Substitutions in a nanobody against ATP synthase subunit epsilon

The target is the F0F1 ATP synthase subunit epsilon from Psychroflexus, or possibly one domain of it: MHLEIVSPEDIILSEEVKSVSVPGMSGEFQILDNHAPVVSVLQKGTIKLDSSVTLPKKSKDKFYEKESKYNFDISGGVIELQDNKVVILID

The starting nanobody, numbered sequentially rather than by an antibody scheme: DVQLVESGGGVVQPGGSLRLSCVASGYTVKDYINGWYRQAPGKEREKVAHIGLLGGKLYADSAKGRFTISRDESKNTVYLQMNSLRPEDTAAYYCRALDPSSYRYYWGQGTLVTVSS

The predicted pose of the binder on its target:
Amino acid sequence: MHLEIVSPEDIILSEEVKSVSVPGMSGEFQILDNHAPVVSVLQKGTIKLDSSVTLPKKSKDKFYEKESKYNFDISGGVIELQDNKVVILID
Amino acid sequence: DVQLVESGGGVVQPGGSLRLSCVASGYTVKDYINGWYRQAPGKEREKVAHIGLLGGKLYADSAKGRFTISRDESKNTVYLQMNSLRPEDTAAYYCRALDPSSYRYYWGQGTLVTVSS
Repeated sequence: MHLEIVSPEDIILSEEVKSVSVPGMSGEFQILDNHAPVVSVLQKGTIKLDSSVTLPKKSKDKFYEKESKYNFDISGGVIELQDNKVVILID
Repeated sequence: DVQLVESGGGVVQPGGSLRLSCVASGYTVKDYINGWYRQAPGKEREKVAHIGLLGGKLYADSAKGRFTISRDESKNTVYLQMNSLRPEDTAAYYCRALDPSSYRYYWGQGTLVTVSS
């Protein structure tokens, strides 16, 4: 599935990923399903990616590795999923 | 050519309301990530609100509960409804469109909002 993480100022990531975990309002959840549309608010927490993802050079320093995953802390956002594309708008 | 034109700014008293409009041409608003930004004199431009491709909305803390972003695809227009306005909301307000396929940003020229008694 294709993941885009978009900040107010820049596109942080635009890559093919196997999975993404996000901090939903009712707790962390993982996106694996490519068919169900989702629009959900995200709370303060951490976006987690499989460490097999290639991080873009200009935003590589925004991620840290923990427990074999790339981690990116956010203060909030919204996640939109449709047609195998995931867009995360962050604060 | 992509063009964004803001309108609806003006002078209002504290507690008042304004509705800003951003009319787009050269693209369809549902295909871009749209947002409103503002810049007060002597300050950096700051995010106010964004609306994503599927209608997901994100607000700055200063706007939550008072401002609403929306779009009307039939008029190719993005709106910012501003309620309970305060003097600190005084700024030039800009709409922005982000093309997710080309990573290009397009800005309007701005509309001025002044909140004073």

Every structure here is predicted, and every binding outcome is inferred from those predictions rather than measured.

Round 1 changes two residues in the nanobody's CDR2 loop, I to N at position 51 and G to Y at position 55. I51 has no steady contact with the target, while G55 makes a backbone hydrogen bond to target E80. The calculation strongly disfavors the pair, and the starting design remains the running best. The variant cannot be placed on the target with confidence. Glycine allows turns that other residues resist, so tyrosine may distort the loop, though the polar N51 could also unsettle the fold.

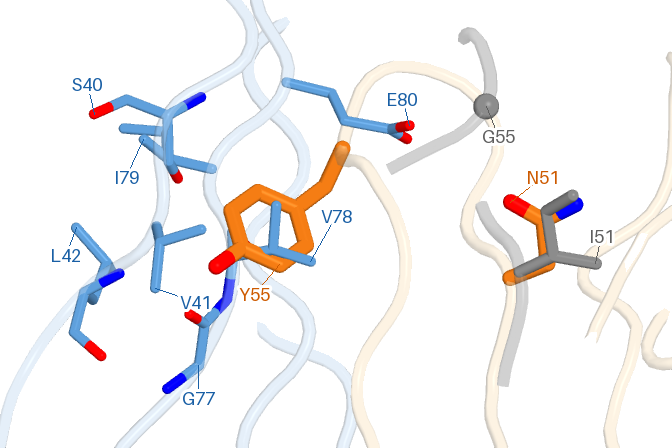
G55Y and I51N near target V78, I79 and E80, with old side chains in gray, new ones in orange and target residues in blue. Throughout, dashed lines are the polar contacts of just the one model drawn; the text counts only contacts that most of the models share.

Round 2 substitutes L to H at position 54 in CDR2 and Y to L at position 105 in CDR3. L54 rests against target V39, E80 and Q82 and bonds to E80 through its backbone. Y105 hydrogen-bonds to the backbone of target E9 and D10. The result is a large predicted loss. No reliable binding mode emerges, and with both loops altered, neither substitution can be singled out.

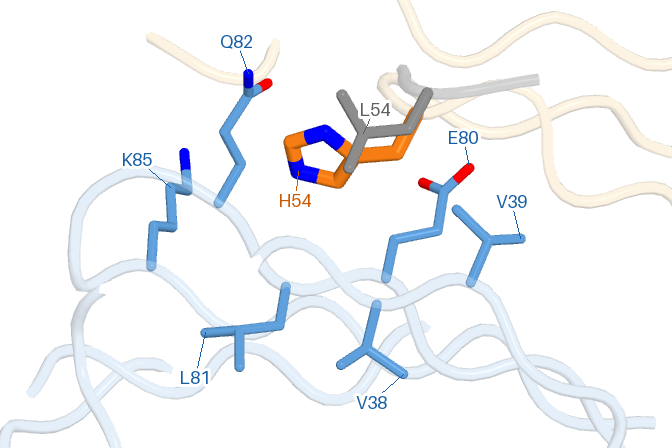
L54H beside target V39, E80 and Q82.

Round 3 tries Y to F at position 59, a CDR2 residue that only grazes target D91. Predicted binding is essentially unchanged, and the starting design stays. Phenylalanine makes the same marginal contact, so the tyrosine hydroxyl appears to contribute little.

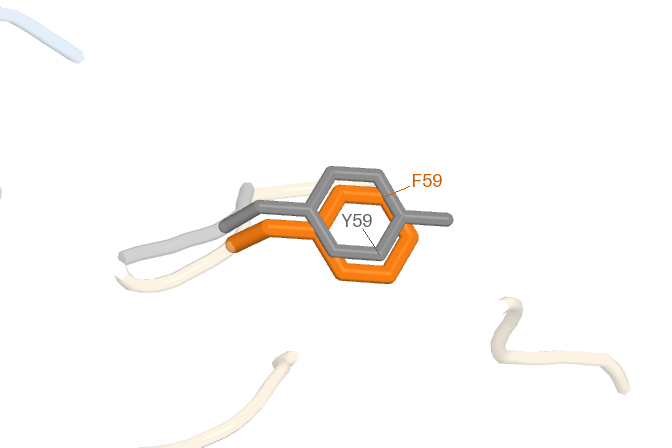
Y59F, with no target residue close enough to be drawn.

Round 4 makes two CDR3 substitutions, P to L at position 100 and Y to F at position 105. P100 just brushes target E4, and Y105 has its hydrogen bonds to the backbone of target E9 and D10. The calculation strongly favors this variant, which becomes the running best. L100 packs against target E4 and V87, while F105 gives up the hydrogen bonds and lies against target D10. Leucine reaches farther than proline and plausibly buries more nonpolar surface, but this round cannot divide the credit.

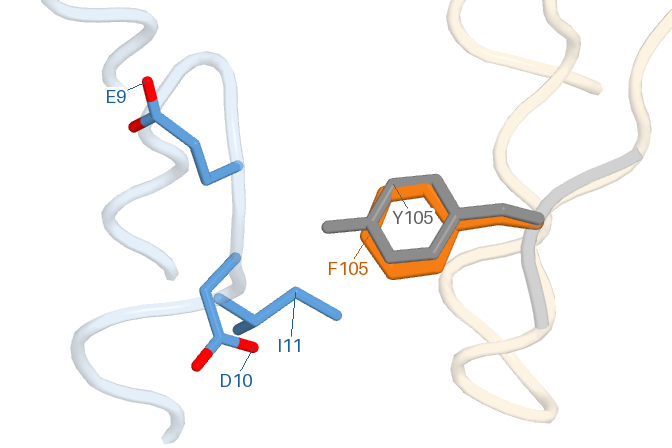
Y105F beside target E9, D10 and I11.

Round 5 combines G to L at position 52 and K to T at position 57, both in CDR2, with Y to K at position 103 in CDR3. G52 is in faint contact with target E80 and L89, as K57 is with target V78. Y103 leans on target I11 and hydrogen-bonds to target S14. A predicted gain follows, and all three are carried into the new running best.

L52 now packs against target V78, E80 and L89. T57 remains peripheral, and K103 keeps the I11 contact without the S14 bond. Nearby, binder H50 gains target L89, while binder I33, L54 and L58 lose target L89, L81 and I90, respectively. Filling the space beside glycine with a hydrophobic side chain is an appealing explanation, although it is not tested alone.

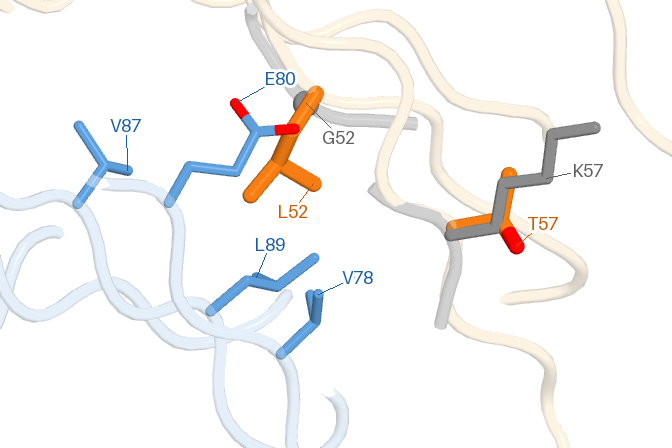
G52L and K57T near target V78, E80, V87 and L89.

Round 6 pairs L to H at position 54 with L to F at position 100. L54 covers target V39, E80 and Q82, and L100 sits against target E4 and V87. This combination is heavily disfavored by the calculation. The model finds no convincing placement for it. Either ring might fit poorly where leucine sat, and H54 is now common to two large losses.

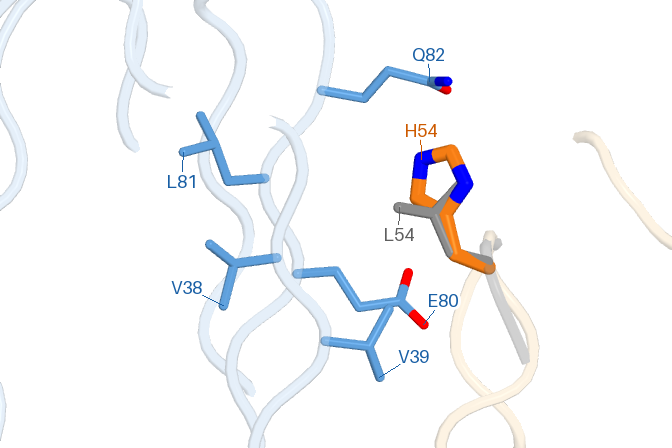
L54H among target V38, V39, E80 and Q82.

Round 7 makes one substitution, L to R at position 54, the leucine lying on target V39, E80 and Q82. The outcome is a predicted loss. Arginine keeps all three contacts and the backbone bond to E80, and even adds a hydrogen bond to Q82. Its long stem can imitate leucine, but confining a flexible, charged side chain beside a valine may cost more than the new bond returns.

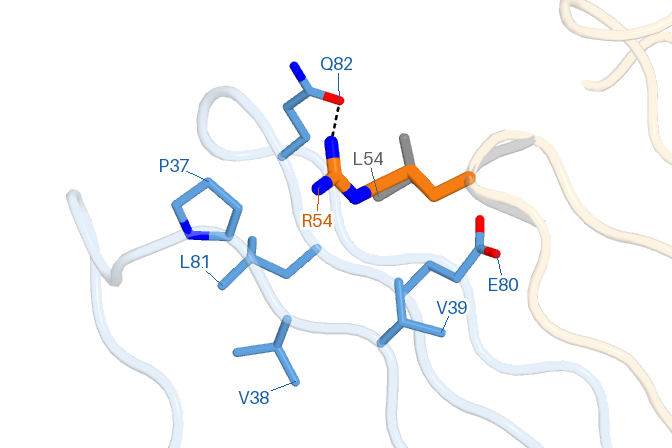
R54 and the leucine it replaces, near target V39, E80 and Q82.

Round 8 turns to L to N at position 53 in CDR2, where the leucine's only contact is a backbone hydrogen bond to target E80. The calculation is about neutral, so the running best is retained. N53 preserves the bond, and binder L100 picks up target I11. A bond made by the main chain can survive a change of side chain, which probably explains the tolerance.

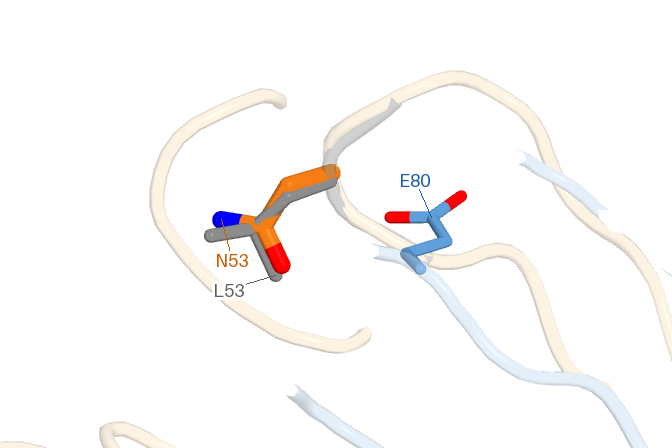
L53N beside target E80.

Round 9 introduces L to E at position 54 and L to N at position 98. The first leucine touches target V39, E80 and Q82, and the second, in CDR3, touches target I11. Together the substitutions bring a large predicted loss. E54 holds on to E80 and Q82 but loses V39, and N98 has no steady partner. Two hydrophobic contacts disappear at once, and the new negative charge may also be repelled by target E80.

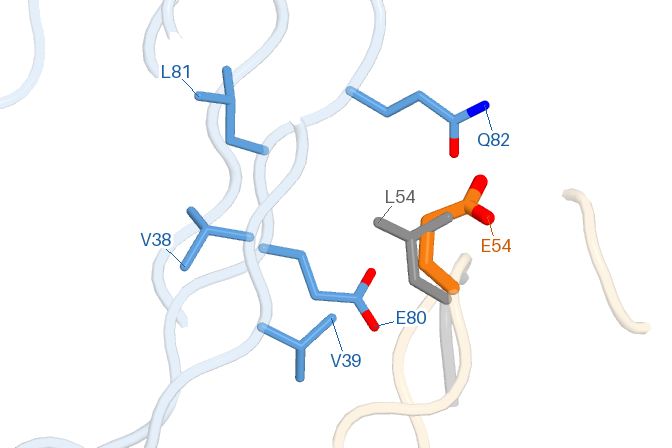
L54E near target V39, E80 and Q82.

Round 10 takes L to H at position 54 by itself, again replacing the leucine on target V39, E80 and Q82. The calculation disfavors it by a wide margin. H54 keeps its contacts with E80 and Q82 and adds a hydrogen bond to Q82, but no longer touches V39. Histidine alone is therefore enough for a large loss, and it may account for rounds 2 and 6. Arginine kept V39 and suffered less, which suggests that covering this valine matters more than bonding to Q82.

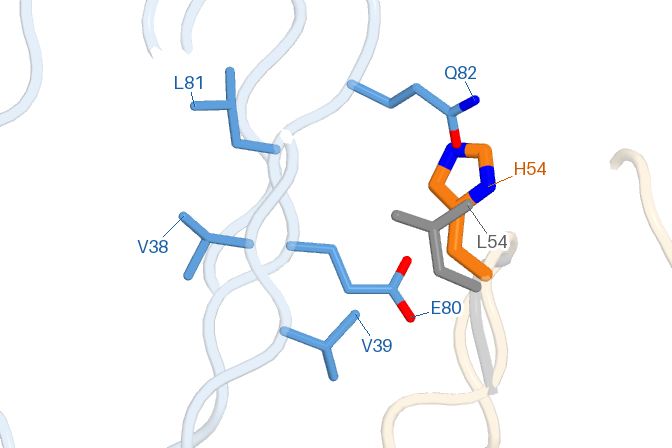
H54 and the leucine it replaces, with target V39, E80, L81 and Q82.

Round 11 makes three CDR2 substitutions: L to F at position 52, G to I at position 55 and L to I at position 58. L52 contacts target V78, E80 and L89, G55 bonds through its backbone to target E80, and L58 lies across target G77, L89 and D91. The predicted loss is large, and the variant's position on the target is uncertain. All three new residues are hydrophobic, so shape may be the difficulty: isoleucine branches close to the backbone and is an awkward replacement for glycine.

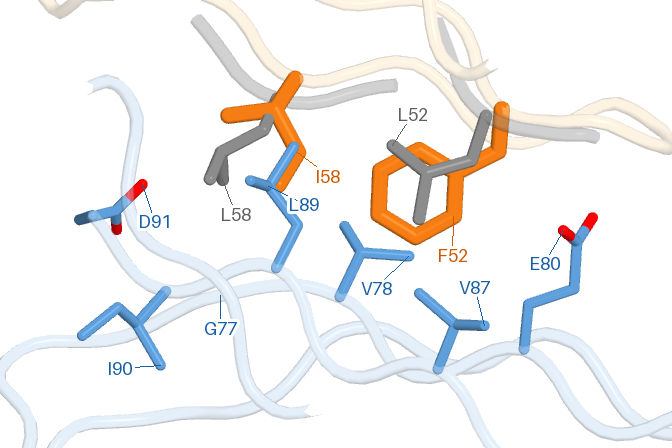
L52F and L58I near target G77, V78, E80, L89 and D91.

Round 12 tests L to M at position 53, where leucine offers only its backbone bond to target E80. This substitution is favored by the calculation and joins the running best. M53 keeps the bond and also packs against target V87, while binder L100 gains target I11. That I11 contact also appeared in round 8 without benefit, so the likelier cause is the long, unbranched methionine reaching a valine that leucine misses.

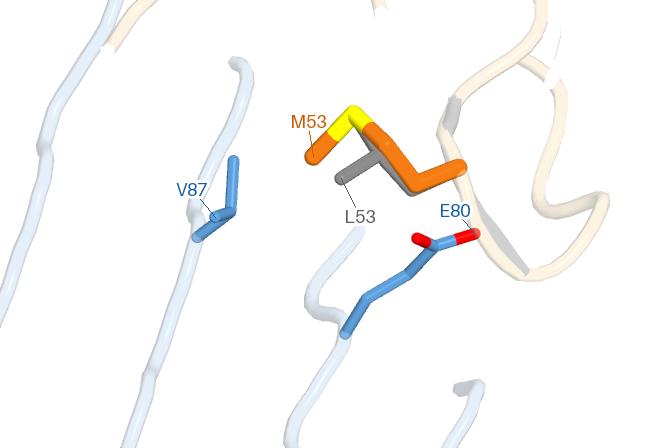
L53M beside target E80 and V87.

Round 13 applies L to P at position 100, restoring the starting residue in place of a leucine that now touches target E4, I11 and V87. A large predicted loss results. Proline keeps only a glancing contact with E4, and binder H50 loses target P8. This reversal isolates the value of L100, probably as a cover for two hydrophobic target side chains, and suggests that it supplied much of the gain in round 4.

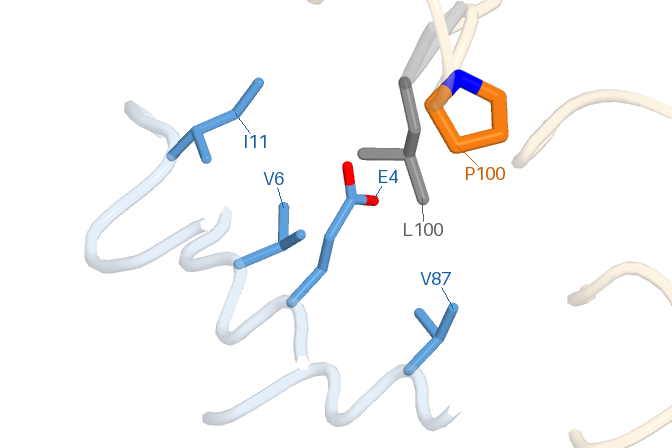
L100P near target E4, V6, I11 and V87.

Round 14 combines L to Y at position 54 with G to F at position 56. Both old residues make backbone bonds to target E80, and L54 also packs against target V39, E80 and Q82. The pair is strongly disfavored by the calculation. No dependable complex is predicted, so the cause is unclear, though two aromatic rings could crowd the turn around E80.

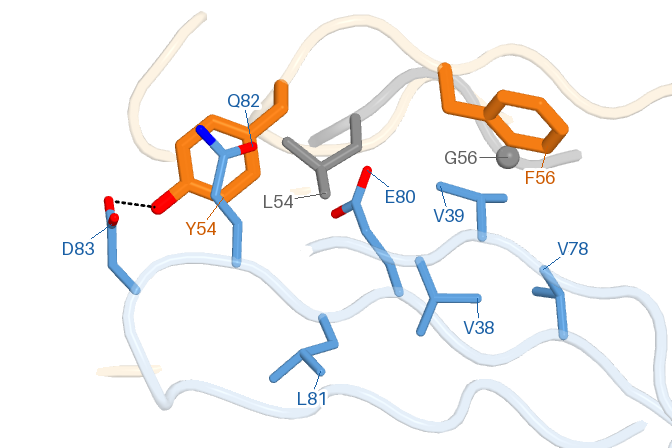
L54Y and G56F near target V39, V78, E80 and Q82.

Round 15 brings L to M at position 52, L to F at position 54 and G to T at position 56. L52 sits on target V78, E80 and L89, L54 on target V39, E80 and Q82, and G56 bonds through its backbone to E80. The calculation returns a large predicted loss.

Several contacts are added: M52 reaches target V87, T56 touches target V39 and makes another bond to E80, and binder L58, L98 and F105 gain target V78, V6 and E9, respectively. However, F54 leaves V39, binder K47 and H50 both lose target P8, and the salt bridge from K47 to target D91 breaks. The nanobody seems to shift, trading established contacts for less useful ones.

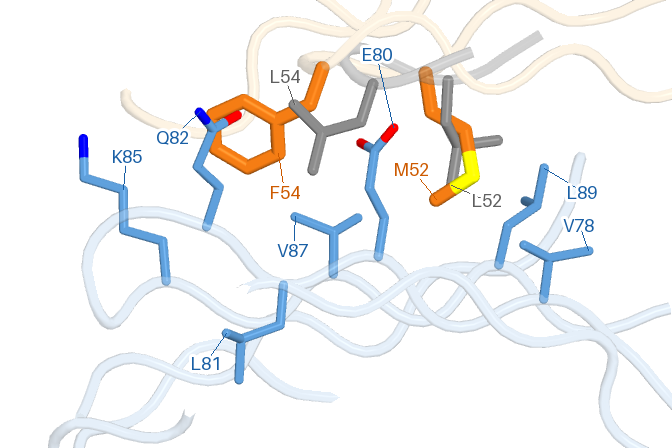
L54F and L52M near target V78, E80, Q82, V87 and L89.

Round 16 substitutes L to Y at position 52 and G to H at position 56. The leucine contacts target V78, E80 and L89, and the glycine has its backbone bond to E80. The calculation comes out heavily against the pair and gives no trustworthy binding orientation. Excess bulk near E80 is a possible cause, at either position.

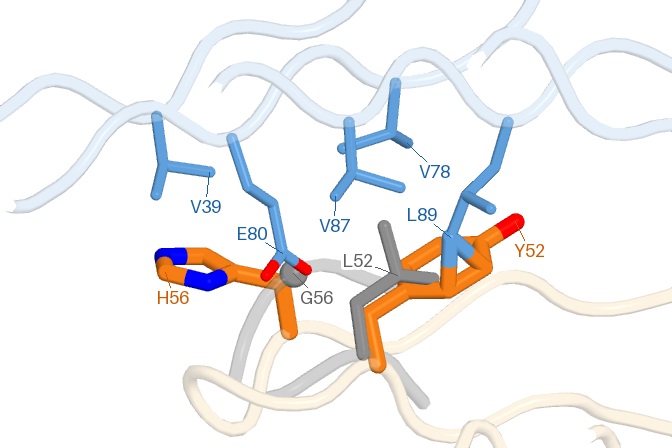
L52Y and G56H near target V39, V78, E80 and L89.

Round 17 examines L to F at position 52 alone, replacing the leucine against target V78, E80 and L89. It produces a large predicted loss. F52 keeps E80 and L89 and reaches target V87 and I88, but leaves V78. Binder L58 picks up V78, while binder L98 loses target I11. The rigid ring probably fits this space less well than leucine and displaces its neighbors, which may also have contributed in round 11.

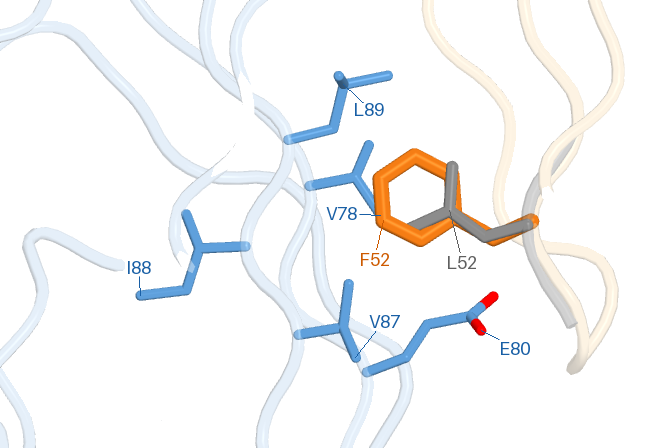
L52F among target V78, E80, V87, I88 and L89.

Round 18 makes L to S at position 52, T to Y at position 57 and L to N at position 58. L52 contacts target V78, E80 and L89, T57 skims V78, and L58 covers target G77, L89 and D91. The trio is strongly disfavored by the calculation. S52 and N58 form hydrogen bonds to target E80 and D91, respectively, and Y57 stays peripheral. Both former leucine positions lose L89, and binder H50 loses target P8 and L89, although binder I33 regains L89. The new polar bonds, which must compete with water, seem a poor exchange for hydrophobic packing.

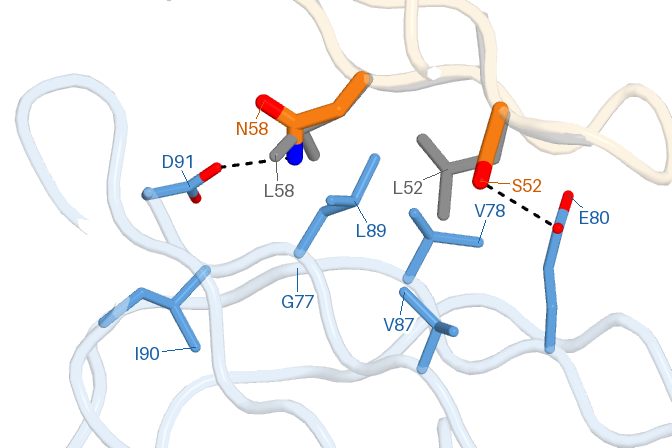
L58N and L52S near target V78, E80, L89 and D91.

Round 19 pairs M to N at position 53 with G to K at position 56. Both old residues bond to target E80 through the backbone, and M53 also touches target V87. The predicted loss is large, and the complex cannot be modelled confidently. Asparagine matched leucine at position 53 in round 8, so it may only surrender methionine's gain. That casts suspicion on replacing G56, even with a lysine whose charge complements E80.

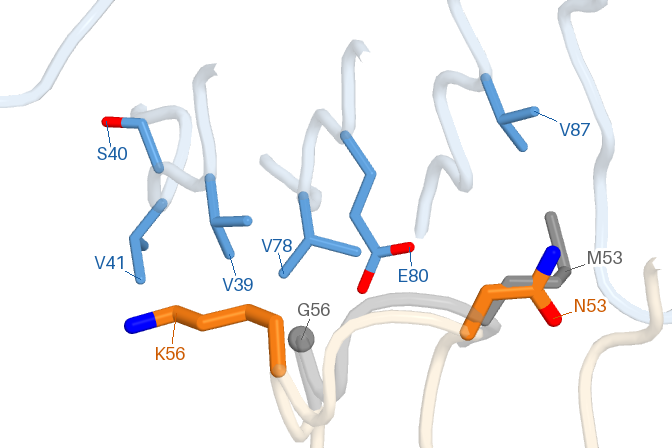
G56K and M53N near target V39, V78, E80 and V87.

The overall best is the design from round 12. It carries G to L at position 52, L to M at 53, K to T at 57, P to L at 100, Y to K at 103 and Y to F at 105. Its interface is modelled with confidence, and it shows a large predicted gain over the start.

Its sequence is: DVQLVESGGGVVQPGGSLRLSCVASGYTVKDYINGWYRQAPGKEREKVAHILMLGGTLYADSAKGRFTISRDESKNTVYLQMNSLRPEDTAAYYCRALDLSSKRFYWGQGTLVTVSS

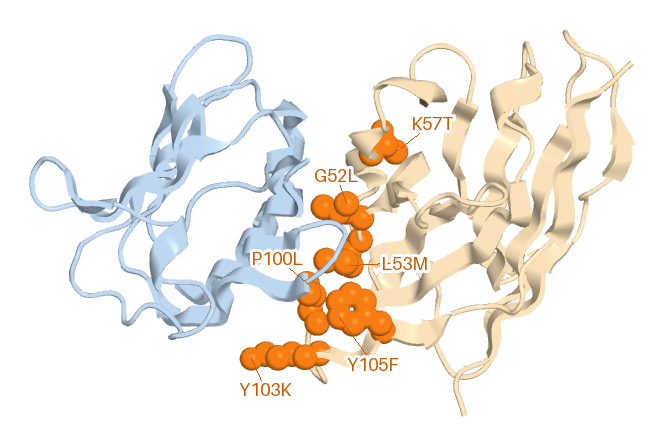
The whole final complex, with the target in pale blue, the binder in pale orange and side chains that differ from the start as orange spheres.

The predictions favor a binder that holds target E80 with backbone hydrogen bonds from positions 53 to 56 and covers the nearby strands with aliphatic side chains. The clearest preferences, each supported by a single substitution, are L52 over phenylalanine against target V78 and L89, M53 over leucine for reaching target V87, L54 over histidine or arginine against target V39, and L100 over proline against target I11 and V87. Binder G55, G56, L58 and L98 also look worth keeping, though they were only ever replaced alongside other residues.

At the target's loops, binder Y37 and R96 bond to the backbone of P8, binder H50 packs against P8, and binder K47 forms a salt bridge with D91. These positions were never varied, so their importance is inferred from the structure. Binder K103 and F105 rest on target I11 and D10, with no individual benefit established, and position 59 accepts either tyrosine or phenylalanine.

The predictions argue against aromatic rings at binder positions 52 and 54, against adding side chains to the two glycines beside target E80, and against exchanging a well-fitted leucine for a polar residue, even one that makes a new hydrogen bond.